# Antibody variants against a nuclear transport factor 2 family protein

A tyrosine on a target loop stood out in this site, touched by both chains of the starting antibody Fv. The target was a nuclear transport factor 2 family protein from Bacteroidota.

Target sequence: MKQIKQTIEAFVKGGDTNDKELLDKVVHPAYQNIQDGFFKEKGIYVISKTEYLDLVDKKTFGGSPRTIHYESLEQMGNIAIAKVVLESKYLKFFSTIVSVFESDRWLVISNIPIVEIKEPIA

Starting antibody: VH: EVQLVQSGAEVKKPGESLKISCKGSGYTFTMGFIGWVRQMPGKGLEWMGIIVLGFDVIRYSPSFQGQVTISADKSITTAYLQWSSLKASDTAMYYCARQSLNQNPDDILLWGQGTLVTVSS VL: DIVMTQTPLSSPVTLGQPASISCRSSQSLDNKHGTSDLSWLQQRPGQPPRLLIYEASNRFSGVPDRFSGSGAGTDFTLKISRVEAEDVGVYYCMQDDQLPWTFGGGTKVEIK

Computed backbone of the complex, before any changes:
């Protein structure tokens, strides 16, 4: 449980600080970021580890410090599923984050964010 | 590089309609908001409203609600401010301003050059 | 609406001397992320506003280090350590903590 939260928090911080090297350490090679919408386009998009790290490195994604609230965290053997609420200045993220245990460490293998604009602006 | 270019100065009569534009550039245009700011002659600045392009959200400051229309065309990265019937009291400089939702330090509260609107009989 | 009160209204300053501008808000601008939702803008004569300081104390890209911002809560200050001729203009504080976003009334800086 504590190691899983540390991995999730490193994943979030890697995005928040545009830190490609931190993300590379905690993100599984088969990572998929699954979201509805991508810039101007509607629809389901699947973003690989390489694409996600590039988007964060170029500051297209990430860059805002976010607080983390766990709605749930369930471990099923070598798989953990977290439902979290992340908040930045302008955005609220309802994310499902899946982690796997491999080679003596936890790695984030999927992120499914639903993004809303926060109330003063919303 | 992110730039905001506004349409040119306008001279109008009371009762006429007007739509002025603010064209943005850059990959992240929809990852931010565009706001409109009025500066009456010799006066300070006041927010009129904002449009958040990626979320189809428009919010007006209370004194401007129902007085103007804010809209956008994402395909040409352009935001608009529109009056259906101008008044002499609408004579002012109008600025657009943009800020990114992800707080990119190169994209914090960038301003257009302004559009002077003069309404006189 | 959050009311922003600037003092002084006018600040005539001898070239090379410091200037200090105060901004007070009717309620706290501190957010839950450990920063304050307060910006300082400069408007030179005949020009659009430009950002100088964001989050109370961070200089925007390209702003000279003679400009500094400080404060938290309801009480904020912009300082110009050595006023130059190009610093003539009107300075505004602005809050973006809650809608509608509001400006201070402005402070005119001029060389005497």
């Amino acid at each position: 449980m504590k190691q899983i939260k540390q991995t999730i928090e490193a994943f979030v911080k890697g995005g928040d600080t545009n830190d490609k090297e931190l993300l590379d350490k905690v993100v599984h090679p088969a990572y998929q970021n699954i979201q509805d919408g991508f810039f101007k386009e509607k629809g389901i998009y699947v973003i690989s580890k390489t694409e996600y790290l590039d988007l964060v490195d170029k500051k297209t994604f990430g860059g805002s410090p976010r607080t983390i609230h766990y709605e749930s965290l369930e471990q099923m053997g070598n798989i953990a599923i977290a439902k979290v609420v992340l908040e930045s200045k302008y955005l609220k993220f309802f994310s499902t984050i899946v982690s796997v245990f491999e080679s003596d460490r936890w790695l984030v293998i999927s992120n499914i964010p639903i993004v809303e604009i926060k109330e003063p602006i919303a | 590089e992110v730039q905001l270019v506004q349409s040119g100065a306008e001279v109008k009569k009371p009762g006429e309609s007007l739509k002025i534009s603010c064209k943005g550039s850059g990959y992240t245009f929809t990852m931010g908001f565009i706001g409109w700011v009025r500066q009456m002659p010799g006066k300070g600045l006041e927010w009129m409203g904002i449009i958040v392009l990626g979320f189809d959200v428009i919010r007006y400051s209370p004194s401007f609600q129902g007085q103007v229309t804010i809209s956008a065309d994402k395909s040409i990265t352009t935001a608009y401010l529109q009056w259906s019937s101008l008044k002499a009291s609408d004579t002012a400089m109008y600025y657009c301003a943009r800020q990114s939702l992800n707080q990119n330090p190169d994209d914090i509260l960038l301003w257009g050059q302004g559009t002077l609107v003069t309404v006189s009989s | 609406d959050i009311v922003m009160t600037q003092t002084p209204l006018s600040s005539p300053v001898t070239l090379g001397q410091p200037a200090s501008i105060s901004c007070r808000s009717s309620q706290s601008l501190d957010n839950k992320h450990g920063t304050s939702d307060l910006s300082w803008l400069q408007q030179r004569p005949g020009q659009p506003p430009r950002l100088l300081i964001y989050e109370a104390s961070n200089r925007f890209s390209g702003v000279p280090d003679r400009f500094s911002g400080s404060g938290a809560g309801t009480d904020f200050t912009l300082k110009i350590s050595r006023v130059e001729a190009e610093d003539v203009g009107v300075y505004y504080c602005m809050q973006d903590d809650q809608l509608p976003w509001t400006f201070g009334g402005g402070t005119k800086v001029e060389i005497k």

All structures and outcomes here were computed, not measured, and real binding may differ. Numbering is sequential along each chain. Antibody residues are labelled heavy or light, and all others belong to the target.

## Variant 1

Heavy M31G and light D97T replaced a CDR-H1 methionine with no lasting target contact and a CDR-L3 aspartate that grazed Pro120. Computed binding was essentially unchanged, so the start remained the working design. In a shifted pose, heavy Gly31 formed a backbone hydrogen bond with Lys59, and light Thr97 brushed Lys89 and Tyr90. Gains at Leu91 may have offset losses at Glu116 and Ile117.

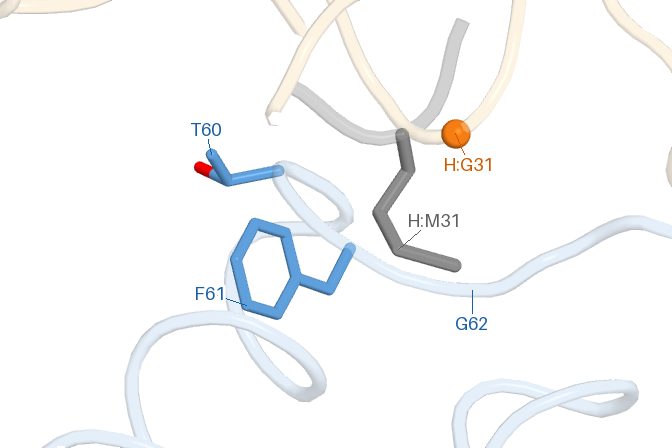
Heavy M31G near target Thr60, Phe61 and Gly62, with the old binder laid onto the new pose (old side chain gray, new orange, target blue). The close-ups each come from a single predicted structure, whose polar contacts are dashed; the text counts only contacts that most of the models share.

## Variant 2

Heavy T30M, L101V and Q103D changed residues that lay against Lys40, against Tyr90 and Leu91, and against Lys89 and Tyr90, respectively. The variant came out behind in the prediction. It could not be placed reliably on the target, so no contacts explained the loss.

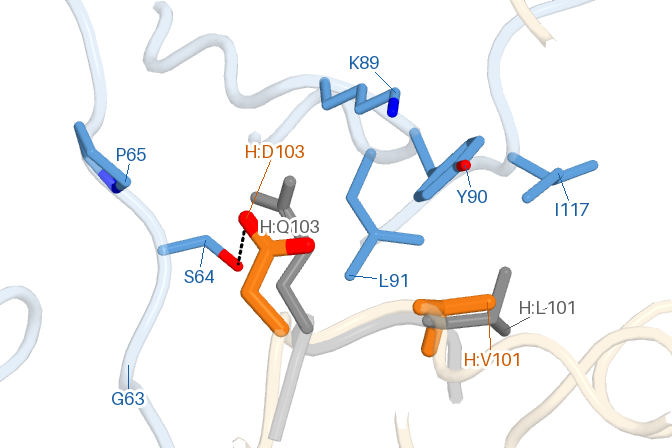
Heavy Q103D and L101V near target Ser64, Lys89, Tyr90 and Leu91.

## Variant 3

Heavy T28I accompanied light H33F. The threonine had no regular partner, while the CDR-L1 histidine touched Glu87 and Ser88 and hydrogen-bonded to the Ser88 backbone. Computed binding went up, and both replacements entered the working design.

Heavy Ile28 reached Thr60. Light Phe33 gave up the hydrogen bond but spread across Pro65 to Thr67 and Glu87 to Lys89. Broader nonpolar packing probably helped, though the two contributions could not be separated.

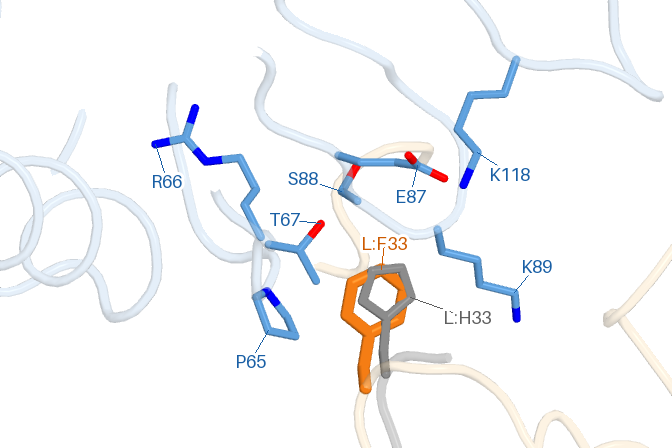
Light H33F beside target Pro65 to Thr67 and Glu87 to Lys89.

## Variant 4

Heavy N104E replaced a CDR-H3 asparagine bonded to the Lys59 backbone, and light F33Q replaced the ring spanning the Pro65 and Ser88 segments. The predicted effect was negative. Heavy Glu104 still touched Lys59 without the hydrogen bond, light Gln33 retained only Ser88, and light Lys32 lost its salt bridge to Glu87. Either the missing amide donor or the missing ring could have been responsible.

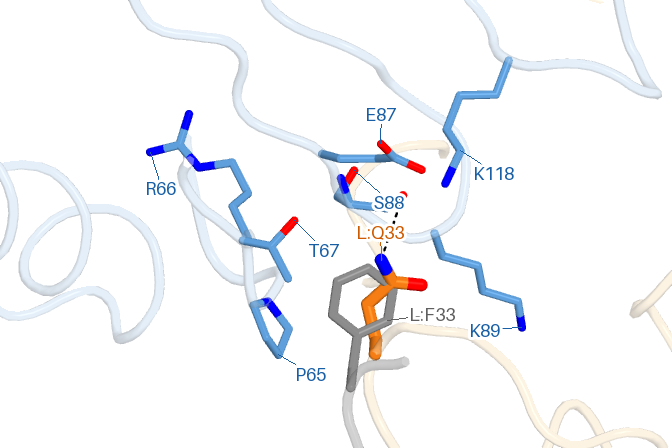
Light F33Q with target Pro65, Thr67, Glu87 and Ser88.

## Variant 5

Heavy G54Y put a tyrosine in CDR-H2, where glycine had made no consistent contact. This variant was predicted to bind better and became the working design.

The tyrosine hydrogen-bonded to the backbones of Asp36 and Phe38 and rested against Gly37, Phe38 and Lys42. Heavy Met31 also gained Phe38 and Thr60, although heavy Phe55 left Leu91. The likely benefit was a new hold on this target loop, whose surface suited a ring and whose backbone offered polar partners.

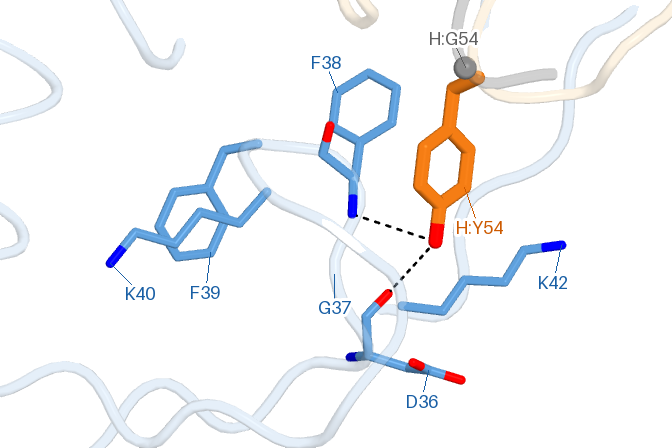
Heavy G54Y beside target Asp36, Gly37, Phe38 and Lys42.

## Variant 6

Heavy N102Q lengthened a CDR-H3 asparagine that hydrogen-bonded to the backbones of Lys59, Thr60 and Gly62. Computed binding went down sharply. Glutamine kept only the Gly62 bond, the pose moved, and heavy Met31 came away from Phe38, Phe39 and Thr60. The extra methylene probably carried the amide beyond the spot where it matched the loop's backbone.

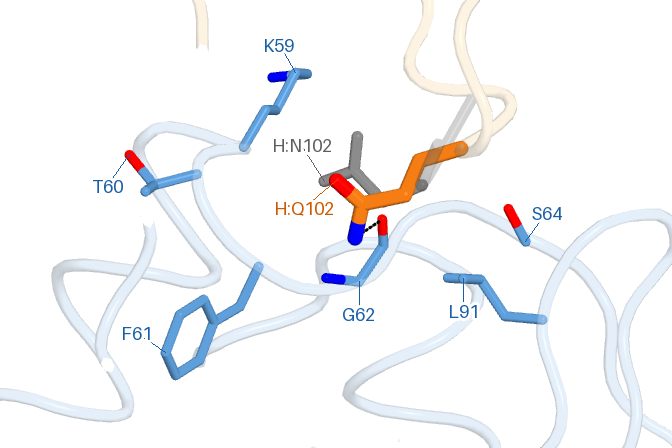
Heavy N102Q with target Lys59, Thr60 and Gly62.

## Variant 7

Light F33Y added a hydroxyl to the ring lying on Pro65, Thr67 and Glu87 to Lys89. The variant was predicted to bind worse. Tyrosine made hydrogen bonds to Lys118 and the Ser88 backbone but lost Pro65. The new bonds perhaps failed to repay the lost packing and the cost of taking a hydroxyl out of water.

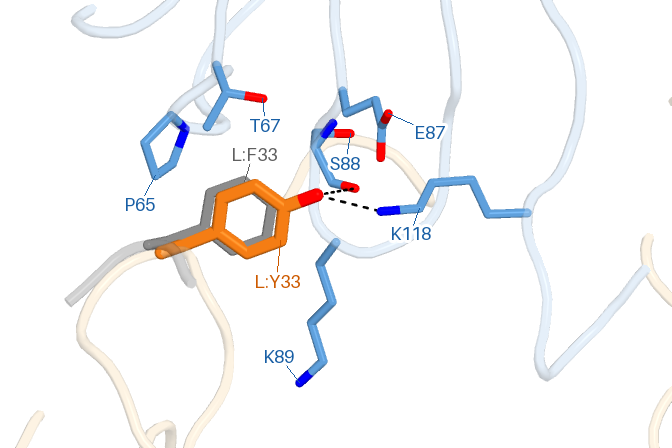
Light F33Y among target Pro65, Ser88 and Lys118.

## Variant 8

Heavy N102Q was paired with light W101F, changing the asparagine bonded to Lys59, Thr60 and Gly62 and a CDR-L3 tryptophan resting on Ile121. The pair came out far behind in the prediction. Heavy Gln102 bonded to Thr60 and Ser64, light Phe101 only skimmed Ile121, and heavy Tyr54 lost its Asp36 bond. Given variant 6, the glutamine alone could have accounted for the drop.

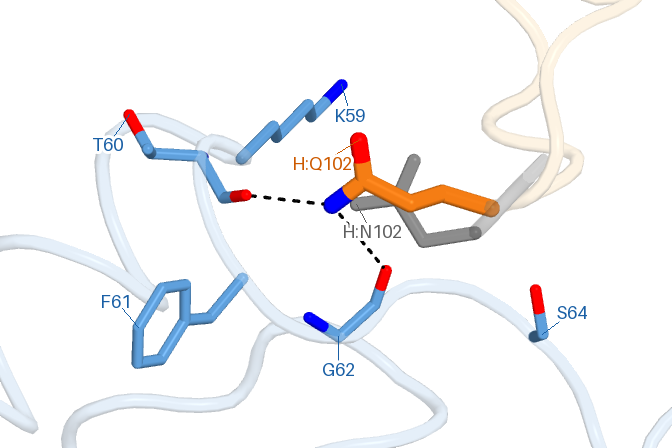
Heavy N102Q near target Thr60, Gly62 and Ser64.

## Variant 9

This variant combined heavy L101D, heavy N104Y and light F33Y. The leucine had touched Phe38, Tyr90 and Leu91, the asparagine had bonded to the Lys59 backbone, and the phenylalanine had covered the patch around Pro65 and Ser88. The predicted effect was strongly negative, and no dependable pose emerged. A charge facing hydrophobic residues was a plausible cause, but it was not isolated, and light F33Y had already been unfavorable alone.

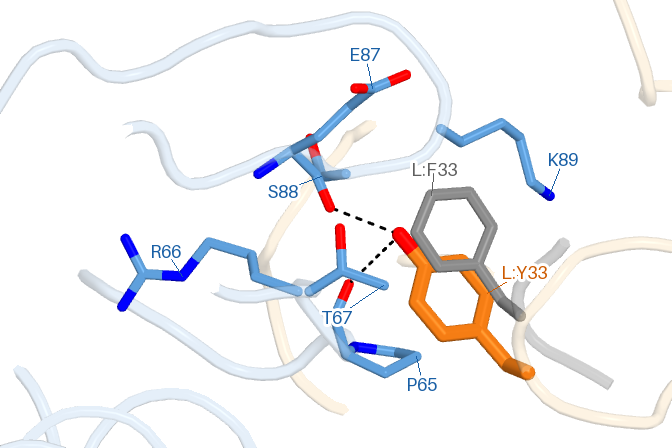
Light F33Y with target Pro65 to Thr67 and Glu87 to Lys89.

## Variant 10

Light L99I moved the branch point of a CDR-L3 side chain that touched Pro120. Computed binding went down. Isoleucine met Ile121 instead, while heavy Ile50 and heavy Val52 lost that residue and heavy Val57 gained it. Shape apparently mattered in this shared patch, although the mixed gains and losses gave no clear cause.

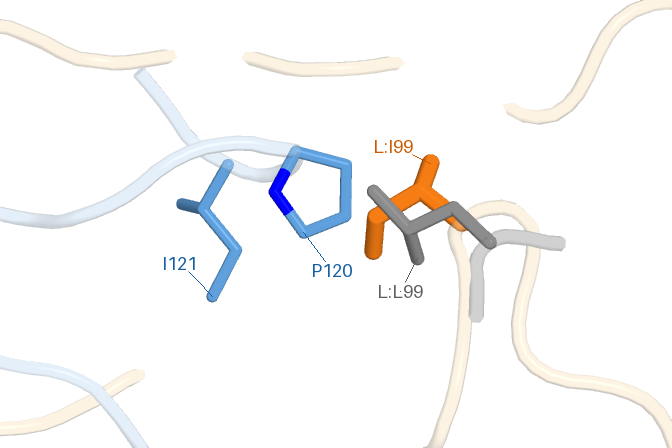
Light L99I beside target Pro120 and Ile121.

## Variant 11

Heavy Y54L, heavy N102L and light W101Y altered the tyrosine on the Phe38 loop, the asparagine bonded to the Thr60 loop and the tryptophan on Ile121. This combination was predicted to bind much worse. Its placement was too uncertain to read contacts. Leucine side chains cannot hydrogen-bond, so the hold on both loops may have weakened.

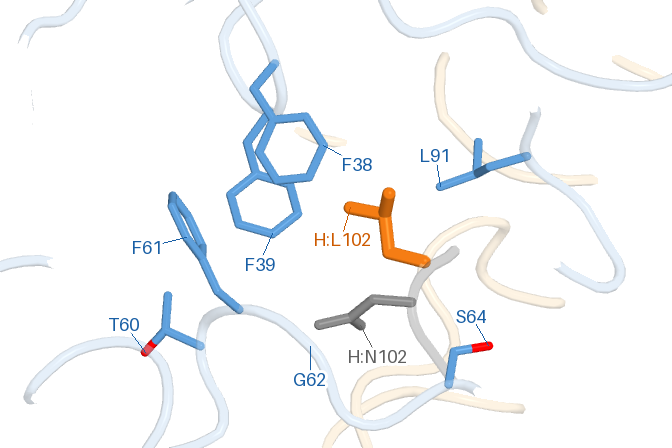
Heavy N102L near target Phe38, Phe39, Thr60 and Gly62.

## Variant 12

Heavy Q99E, heavy N102L and light D97T replaced a glutamine against Tyr90, the asparagine bonded to the Thr60 loop and the aspartate grazing Pro120. The variant came out behind in the prediction.

In an altered pose, heavy Glu99 hydrogen-bonded to Tyr90, heavy Leu102 lay against Phe39, and light Thr97 brushed Ile121. Losing the asparagine's bonds probably hurt, perhaps cushioned by a new salt bridge between heavy Arg59 and target Glu119.

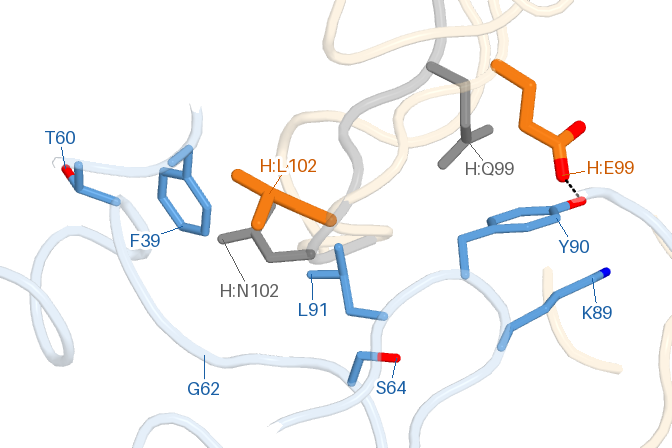
Heavy N102L and Q99E with target Phe39, Thr60, Gly62 and Tyr90.

## Variant 13

Heavy N102Q and light D97T changed the amide bonded to Lys59, Thr60 and Gly62 and the aspartate at the edge of Pro120. Computed binding went down steeply. Heavy Gln102 held only Gly62, light Thr97 had no stable partner, and heavy Met31 again lost Phe38 and Thr60. The resemblance to variant 6 pointed to the longer amide.

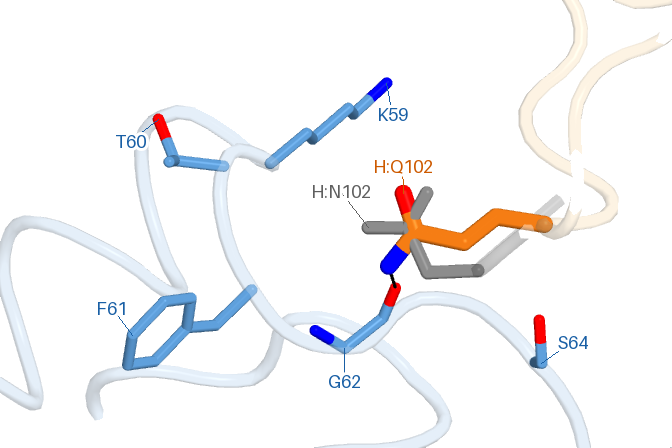
Heavy N102Q beside target Lys59 to Gly62 and Ser64.

## Variant 14

Light D97T alone replaced the aspartate that lightly touched Pro120. The predicted effect was neutral, and the working design was retained. Threonine made the same glancing contact, suggesting that this peripheral position contributed little with either side chain.

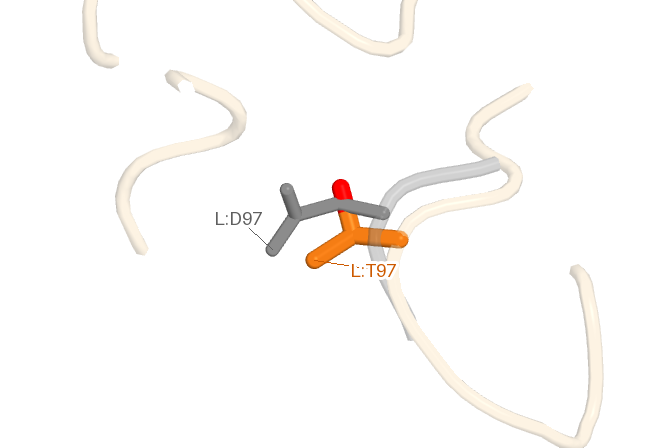
Light D97T, with no target residue near enough to draw.

## Variant 15

Heavy L53P joined light D97T and light W101F. The CDR-H2 leucine had no persistent contact, the aspartate grazed Pro120, and the tryptophan rested on Ile121. The variant came out ahead in the prediction, and all three replacements passed into the working design.

Heavy Pro53 stayed off the target, light Thr97 remained marginal, and light Phe101 settled on Pro120. Heavy Thr30 gained a hydrogen bond to the Phe38 backbone and heavy Gln99 to Tyr90, while heavy Asn102 lost its Lys59 bond. Proline may have stiffened CDR-H2, or the smaller ring may have fitted better in this setting, but neither was tested alone.

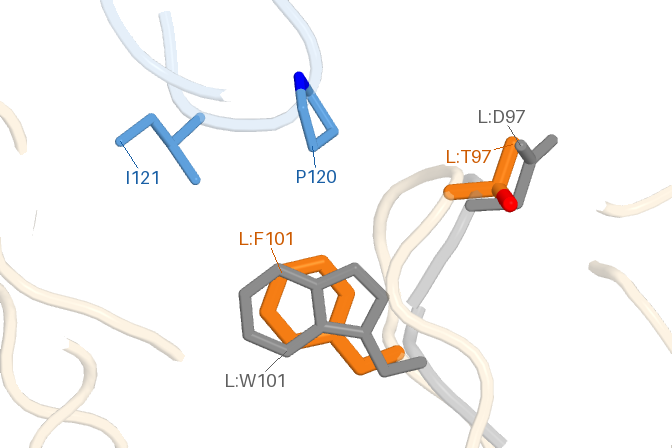
Light W101F and D97T near target Pro120 and Ile121.

## Variant 16

Heavy I28P, heavy Y54S and light D37E replaced an isoleucine on Phe39, the tyrosine bonded to Asp36 and Phe38, and an aspartate salt-bridged to Lys89. The predicted effect was heavily negative. No trustworthy pose was obtained. Removing the tyrosine ring was a reasonable suspect given variant 5, though the other replacements could also have contributed.

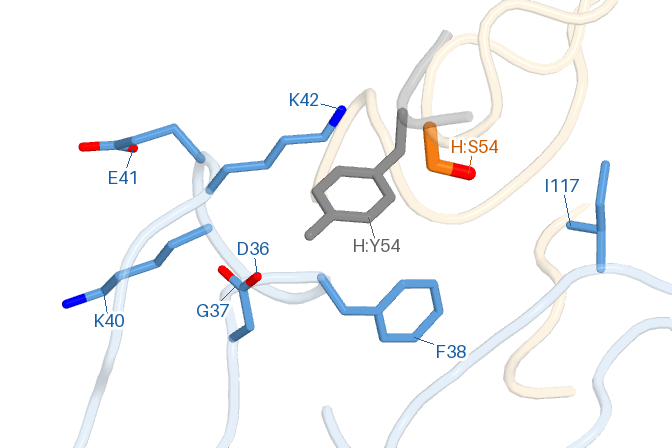
Heavy Y54S, laid onto the earlier design's pose, near target Asp36, Phe38 and Lys42.

## The final design

Variant 15 was the best overall, carrying heavy T28I, L53P and G54Y with light H33F, D97T and W101F. It was predicted to bind far better than the start, with a confidently modelled interface.

Final sequence: VH: EVQLVQSGAEVKKPGESLKISCKGSGYIFTMGFIGWVRQMPGKGLEWMGIIVPYFDVIRYSPSFQGQVTISADKSITTAYLQWSSLKASDTAMYYCARQSLNQNPDDILLWGQGTLVTVSS VL: DIVMTQTPLSSPVTLGQPASISCRSSQSLDNKFGTSDLSWLQQRPGQPPRLLIYEASNRFSGVPDRFSGSGAGTDFTLKISRVEAEDVGVYYCMQDTQLPFTFGGGTKVEIK

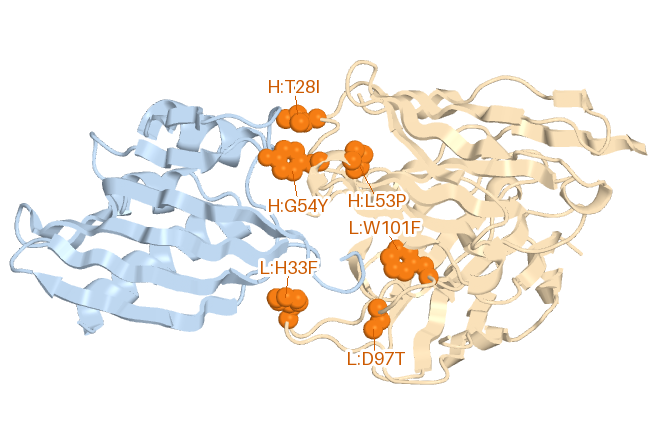
The final complex, with the target pale blue, the binder pale orange and side chains differing from the start as orange spheres.

## What the predictions favored

The clearest preferences lay where the heavy chain met target backbone. Tyrosine at heavy 54 supplied both packing and hydrogen bonds around Phe38, and asparagine at heavy 102 had the reach to suit the Thr60 loop. At light 33, phenylalanine across Pro65 and Ser88 was preferred to tyrosine.

Other positions carried the final interface without being tested singly. Heavy Leu101 gave Phe38, Tyr90 and Leu91 a hydrophobic partner, heavy Gln99 bonded to Tyr90, and light Asp37 and light Asp96 paired with Lys89. Nonpolar side chains at heavy 28 and 31 covered Phe39, while those at heavy 33, 50, 52, 55 and 57 and light 101 lined the stretch from Val115 to Ile121.

The predictions argued against lengthening heavy Asn102, adding a hydroxyl to light Phe33, or exchanging light Leu99 for isoleucine. With less certainty, since the replacements came in groups, they also disfavored leucine at heavy 102, valine or aspartate at heavy 101, and loss of the ring at heavy 54 or light 33.